The target, a DUF6968 domain-containing protein or one domain of it: MPGSRFLSGSDAMIILTHRLRLQSPQGERAIEIAIHQPEPDDRCWTCAYSIGWPDRTRKSQAYGLDALQALVMALQKIGSEIYTSDHHRSGSLRAEGDERGYGFPVPQGLKDMVIGSDADLV

The starting nanobody, numbered sequentially rather than by an antibody scheme: QVQLQESGGGLVQAGGSLRLSCAASGRTSGIFIMAWFRQTPGKEREFVAAILLKNGLTLYADSVKGRLTISRGNAKNTVSLQMNVLKPDDTAVYYCAAVRLGSGGFQSYWGQGTQVTVSS

Folding the sequences together gives this model.
């Protein structure tokens, strides 16, 4: 069980589940993205998330001065990880129902990489 | 400086509905997300729902999924929270919040809140 890519490492409630589709010769595979409720952390707020890549579940967190800022930073980190992934670069990664973008904002330094409706989020 | 004005709170019987509204005014260019949080006495502020204004992506706390719906309003930088099949557990002060992206980074803003009371 330790290191399982299907397990969340956070006790905070999930506030978003989002699916992408990953194409392979063996068919489609769902990539599950989860964002957890922002929580206070000392003098800031933290927002944990996970991306269920096929070989390893990526678990990380973002920080903000309040709960909503922490959530925004998590959304941007997820967007960055998607657009810099080998799966995006190879063209194997798809939005669940909209192939025009993944639905996550990215930092300004990555704005030239975004596709479709994601360009509206920068 | 962004000001957020909530409206639509009140008293409603369990099973009933309310529609909350929030309008942003002031320096609103660059607001890209608006959200609802709620708080009961003695508890920390809890995420309810958010919407990215430009593409309509919505996020919901698991506890409200299927009953509460966030949407963009008719006016620019306005959001609504349609609250259906209300339960006593939904009683709280509901806060509107927004994040604006400016040249100096992210700036967040919070409304003063509107009371929702669900009676049995």
């Amino acid at each position: 069980m330790p290191g399982s890519r299907f397990l969340s490492g956070s006790d905070a409630m999930i506030i978003l589940t989002h699916r992408l589709r990953l194409q392979s010769p063996q068919g489609e595979r769902a990539i599950e993205i989860a964002i957890h409720q922002p929580e206070p952390d000392d003098r800031c707020w933290t927002c944990a998330y996970s991306i269920g890549w096929p070989d390893r579940t990526r678990k990380s967190q973002a920080y903000g001065l309040d709960a909503l800022q922490a959530l925004v930073m998590a959304l941007q980190k997820i967007g960055s990880e998607i657009y810099t992934s080998d799966h995006h670069r190879s063209g194997s990664l798809r939005a669940e129902g909209d192939e025009r973008g993944y639905g996550f904002p990215v930092p300004q330094g990555l704005k030239d990489m975004v596709i479709g409706s994601d360009a509206d989020l920068v | 400086q962004v000001q957020l004005q909530e409206s639509g709170g009140g008293l409603v019987q369990a099973g009933g509905s309310l529609r909350l509204s929030c309008a942003a005014s002031g320096r609103t260019s660059g607001i890209f997300i608006m959200a609802w949080f709620r708080q009961t006495p003695g508890k920390e502020r809890e995420f309810v729902a958010a919407i990215l204004l430009k593409n309509g992506l919505t996020l919901y706390a698991d506890s409200v999924k299927g009953r509460l719906t966030i949407s963009r309003g008719n006016a620019k930088n306005t959001v609504s929270l349609q609250m259906n099949v209300l339960k006593p557990d939904d009683t709280a002060v509901y806060y509107c919040a927004a994040v604006r992206l400016g040249s100096g980074g992210f700036q967040s803003y919070w409304g003063q809140g509107t009371q929702v009371t669900v009676s049995s």

The site on the target includes a helical stretch around L68, Q69, V72 and Q76, the adjoining loop residue D66, strand residues I15 and L16, and D120 and L121 near the C-terminus. All structures and binding changes here are computational predictions, not observations. Each variant is compared with the reference, the best design so far, and substitutions are always in the binder.

What happens with L59->V in CDR2 and Q107->N in CDR3? The variant is predicted to bind more weakly. V59 keeps leucine's contact with target L16 and adds I15, while N107 gives up a faint touch on target Q69. Binder W110 also loses its hydrogen bond and packing with target D66, which may matter, but the cost cannot be assigned to either substitution.

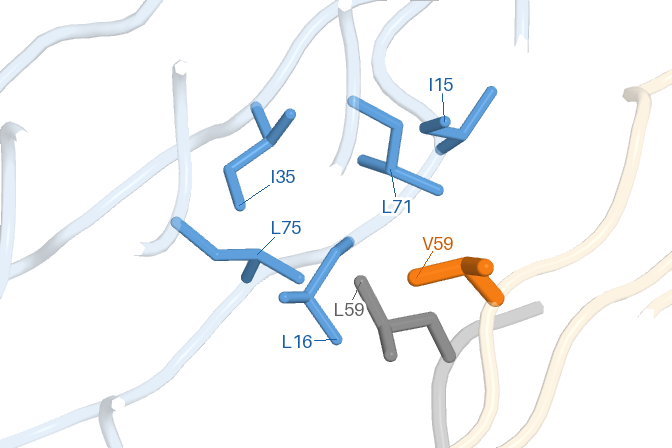
L59->V near target I15 and L16, with the old side chain gray, the new one orange and target residues blue. Here and below, any dashes link polar atoms that lie close in one sampled model; the description keeps to bonds found in a majority of the models.

How do A97->L and F106->Q, both in CDR3, fare? Predicted binding is far weaker, and no reliable complex emerges. A97 only grazed target L68, whereas F106 lay against target V72, M73 and Q76. Extra bulk at 97 or a polar group on that largely greasy patch could be responsible.

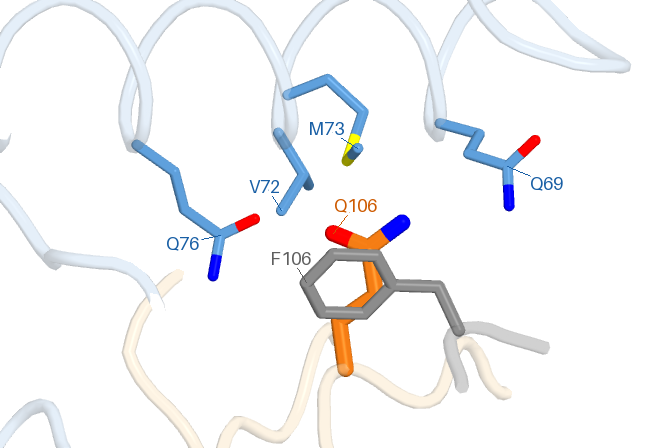
F106->Q with target Q69, V72, M73 and Q76.

What about S103->K with F106->V, also in CDR3? This variant is predicted to bind more tightly, and it becomes the reference. Position 103 has no lasting target contact before or after. V106 keeps target V72 and M73, leaves Q76, and meets Q69 through packing and a backbone hydrogen bond, while binder S108 loses its own bond to Q69. A smaller hydrophobic residue may let the loop settle against the helix, though the two substitutions are not tested apart.

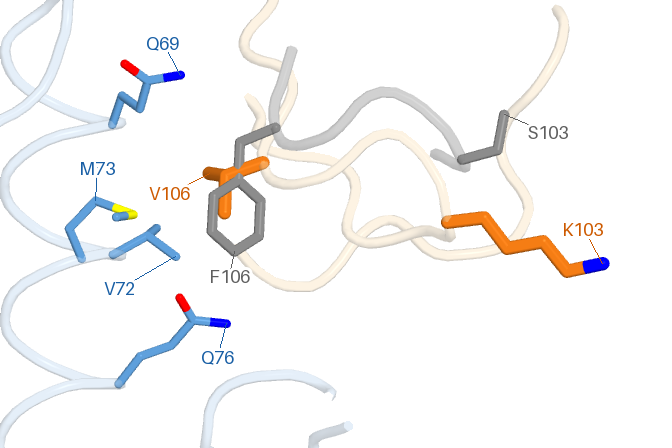
F106->V and S103->K, with target Q69, V72, M73 and Q76.

What does V99->P do in CDR3? Tighter binding is predicted, so proline joins the reference. Both residues rest on target L68 and V72. Nearby contacts reshuffle: binder F47 gains target L71, for example, while binder I33 and A35 lose L68. These exchanges do not clearly explain the gain, but proline may stiffen the loop in a useful shape.

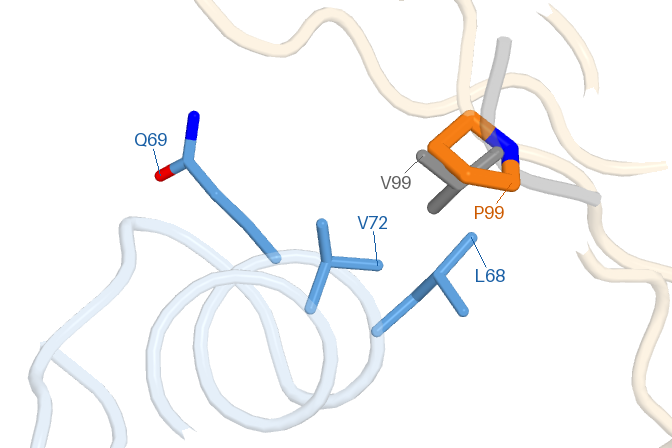
V99->P beside target L68, Q69 and V72.

How does S108->L, late in CDR3, compare? It is predicted to bind much more weakly. Serine hydrogen-bonds to target D66. Leucine instead leans on target L68 and Q69, and binder V106 loses its backbone bond to Q69. The added packing apparently cannot replace a small polar partner for the aspartate.

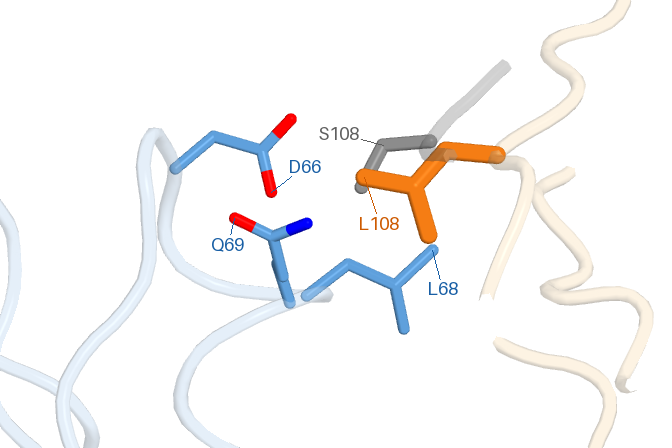
S108->L with target D66, L68 and Q69.

What follows from A97->V alone, at the base of CDR3? The model predicts far weaker binding and cannot place the nanobody with confidence. Alanine's slight contact with target L68 explains little. Since the variant with leucine here also lacked a reliable pose, the position probably has little room for a larger side chain.

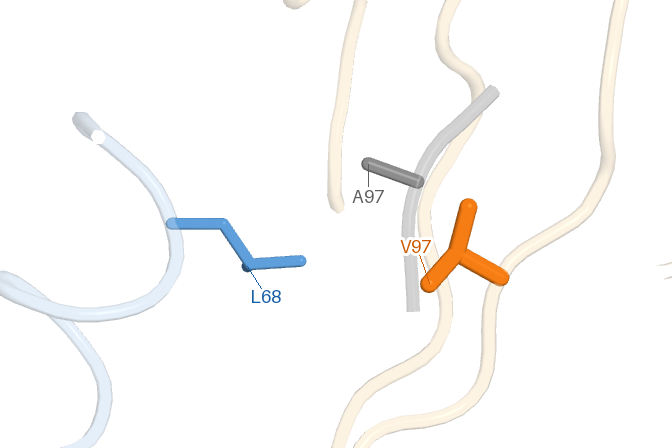
A97->V near target L68.

What is the effect of L52->R in CDR2? The variant is expected to bind more weakly. Arginine still reaches target L121, but binder L57 and L59 lose target L16 and I15 respectively, and binder Y60 loses its backbone hydrogen bond with I15. New contacts with target Q37 and M13 seem not to compensate for this looser hold on the strand.

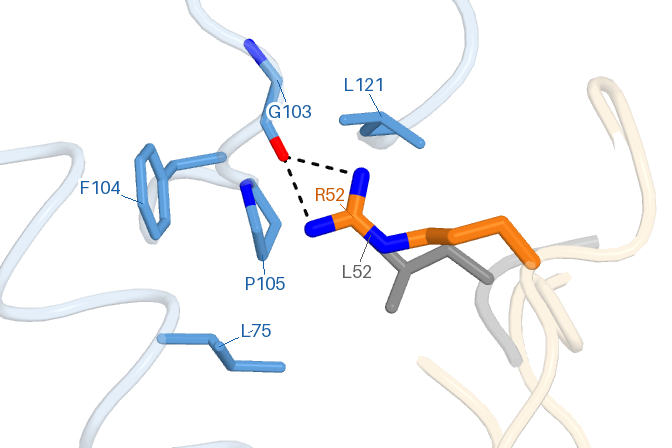
L52->R among target L75, G103, P105 and L121.

And L52->W at the same position? Here too, binding is predicted to be weaker. Tryptophan extends leucine's contact with target L121 to L75 and P105, and binder K54 gains a salt bridge with target D120. Yet binder F32 loses target P105, and the same two strand contacts of binder L57 and L59 disappear. Both larger residues at 52 may therefore push CDR2 away from the strand.

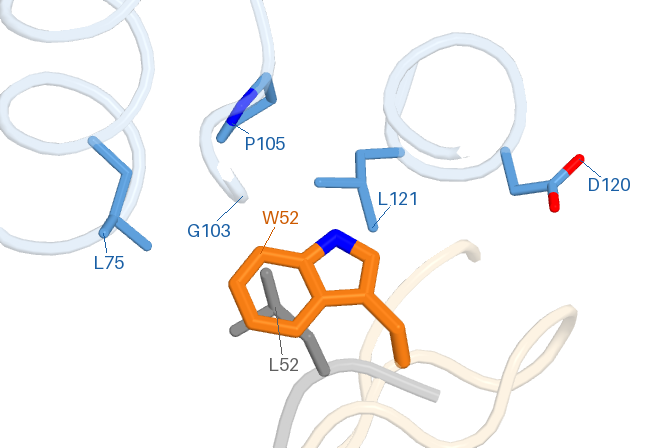
L52->W among target L75, P105, D120 and L121.

Where do L59->T in CDR2 and A98->Q in CDR3 lead? They lead to much weaker predicted binding and a shifted pose. L59 covered target I15 and L16, but threonine merely brushes Q37. Q98 loses alanine's marginal contact with target L68, and binder F32 and F47 leave target V72 and L71. Losing the hydrophobic patch on the strand is a plausible cause, though either substitution could drive the shift.

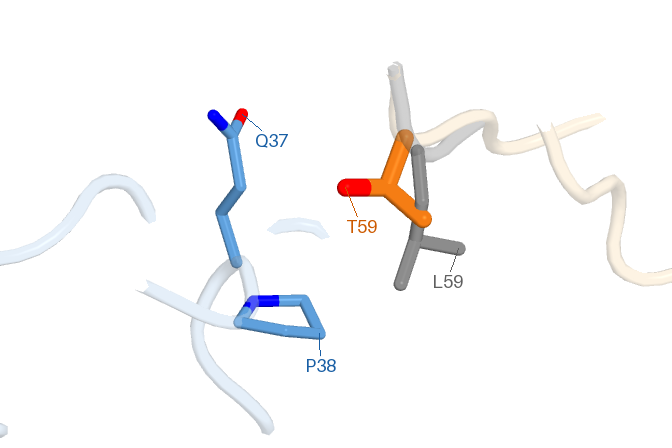
L59->T near target Q37 and P38, with the old binder laid onto the new pose.

What comes of F32->Q in CDR1 with L59->N in CDR2? The pair is predicted to bind far more weakly, with no dependable pose. F32 sat against target V72 and P105, and L59 against I15 and L16. Polar amides are likely poor partners for both nonpolar surfaces, but their separate costs are unknown.

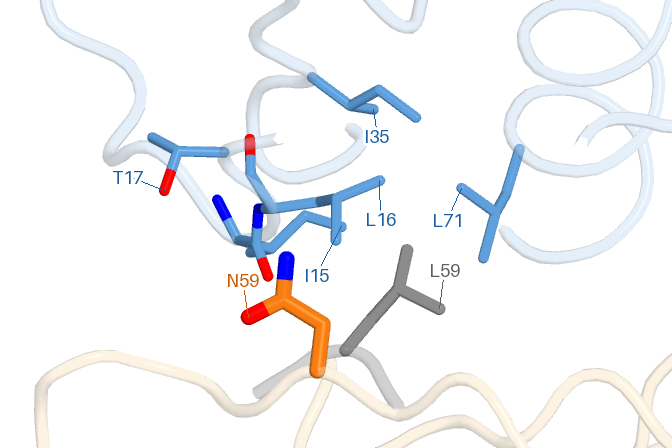
L59->N near target I15 and L16, with the variant laid onto the earlier design's pose.

How does K54->Y in CDR2 behave together with S108->L? Computed binding is much weaker. Lysine lay against target D120, while tyrosine hydrogen-bonds to the backbone of target G103 and contacts S117 and L121. Binder L108 again trades the bond to target D66 for packing on L68 and Q69. Because S108->L alone carries a large penalty, this says little about tyrosine itself.

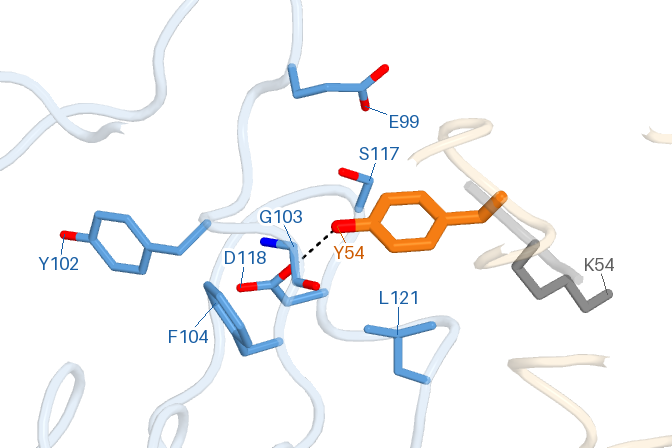
K54->Y with target G103, S117 and L121.

What if the substitution is S108->D? The prediction is again far weaker binding. Aspartate touches target L68, but it replaces serine's hydrogen bond with a negative charge beside target D66, which should repel it. Leucine and aspartate both forfeit that bond, suggesting that the small, neutral hydroxyl is what suits this spot.

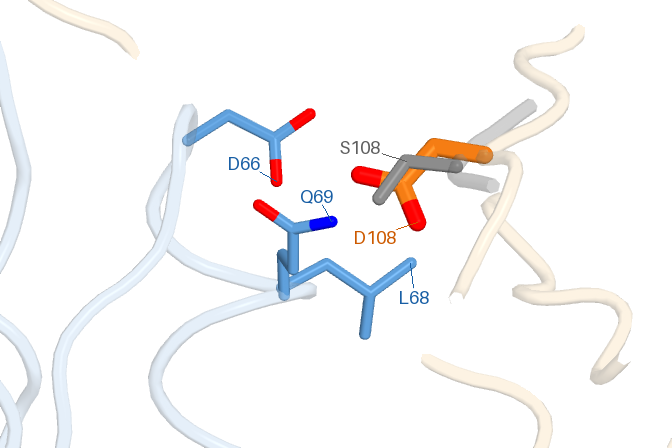
S108->D with target D66, L68 and Q69.

What does L57->Y bring to CDR2? The variant is predicted to bind much more weakly. Leucine rested on target L16, whereas tyrosine packs against target H18 and hydrogen-bonds to it. The hydrophobic strand contact may be worth more than the new bond, although the contacts hardly account for so large a loss.

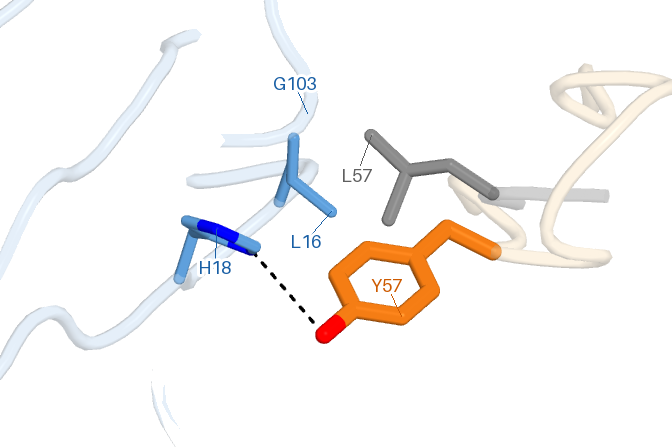
L57->Y with target L16, H18 and G103.

How does A98->V fare in CDR3? It is predicted to bind about as tightly as the reference, which keeps alanine. Both residues just skim target L68. Unlike neighboring 97, this position seems to accept a little extra bulk, though without benefit.

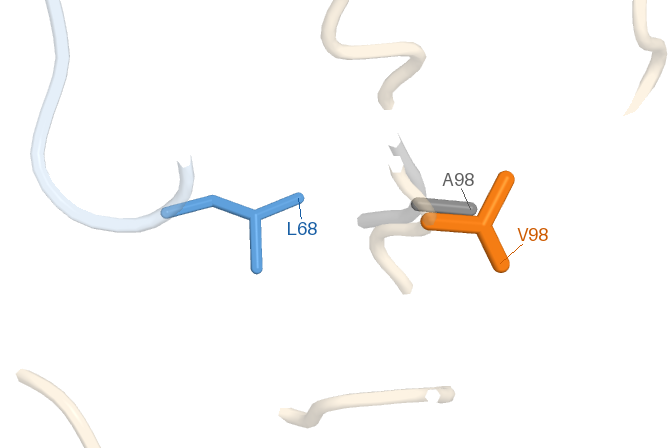
A98->V near target L68.

What results from L101->Q and G102->I in CDR3? The variant is predicted to bind more tightly, and both substitutions are kept. L101 only grazed target V72 and Q76, while glutamine hydrogen-bonds to Q76. I102 lightly touches target Q108, where glycine had no stable contact, and binder V106 loses its packing on target Q69. Pairing two amides is a plausible source of the gain, but neither substitution is isolated.

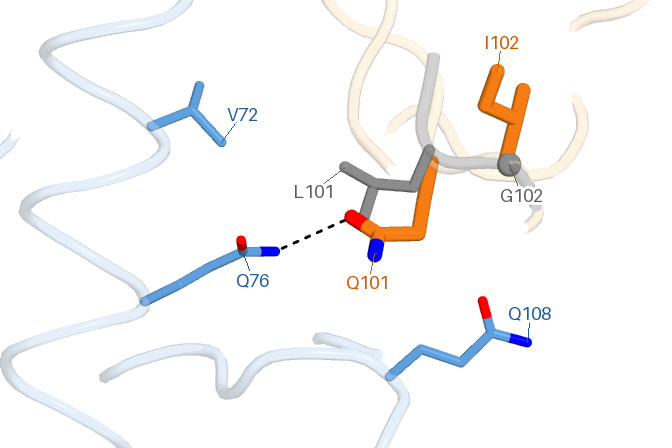
L101->Q and G102->I with target V72, Q76 and Q108.

That variant is the best overall, combining V99->P, L101->Q, G102->I, S103->K and F106->V. It has a confidently modelled interface and is predicted to bind far more tightly than the start.

Its sequence: QVQLQESGGGLVQAGGSLRLSCAASGRTSGIFIMAWFRQTPGKEREFVAAILLKNGLTLYADSVKGRLTISRGNAKNTVSLQMNVLKPDDTAVYYCAAPRQIKGGVQSYWGQGTQVTVSS

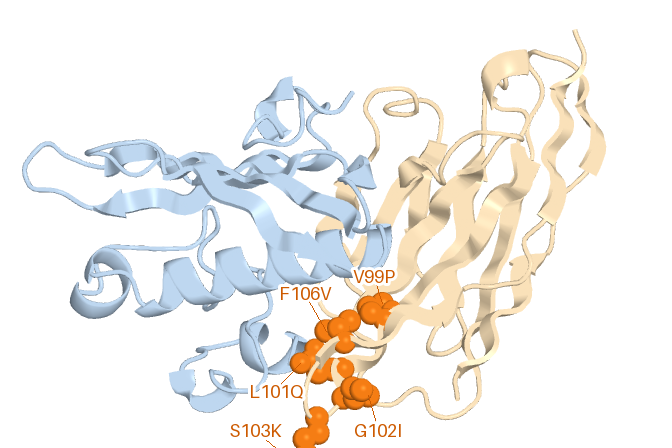
The final complex, with the target pale blue, the binder pale orange and side chains that differ from the start as orange spheres.

For this target, the predictions favor hydrophobic cover of the helix around L68, L71 and V72, supplied by binder F32, F37, F47, P99 and V106. They favor leucines at binder 57 and 59 against target I15 and L16, beside the backbone bond from binder Y60, and leucine at binder 52 against target L121. The preferred polar contacts are binder S108 and W110 with target D66, the backbone of binder V106 with target Q69 and, less certainly, binder Q101 with target Q76. The predictions argue against enlarging binder 52 or 97, tyrosine at 57, and a greasy or acidic residue at 108. Polar residues at binder 32, 59 and 106 also look unfavorable, though each appears only alongside another substitution.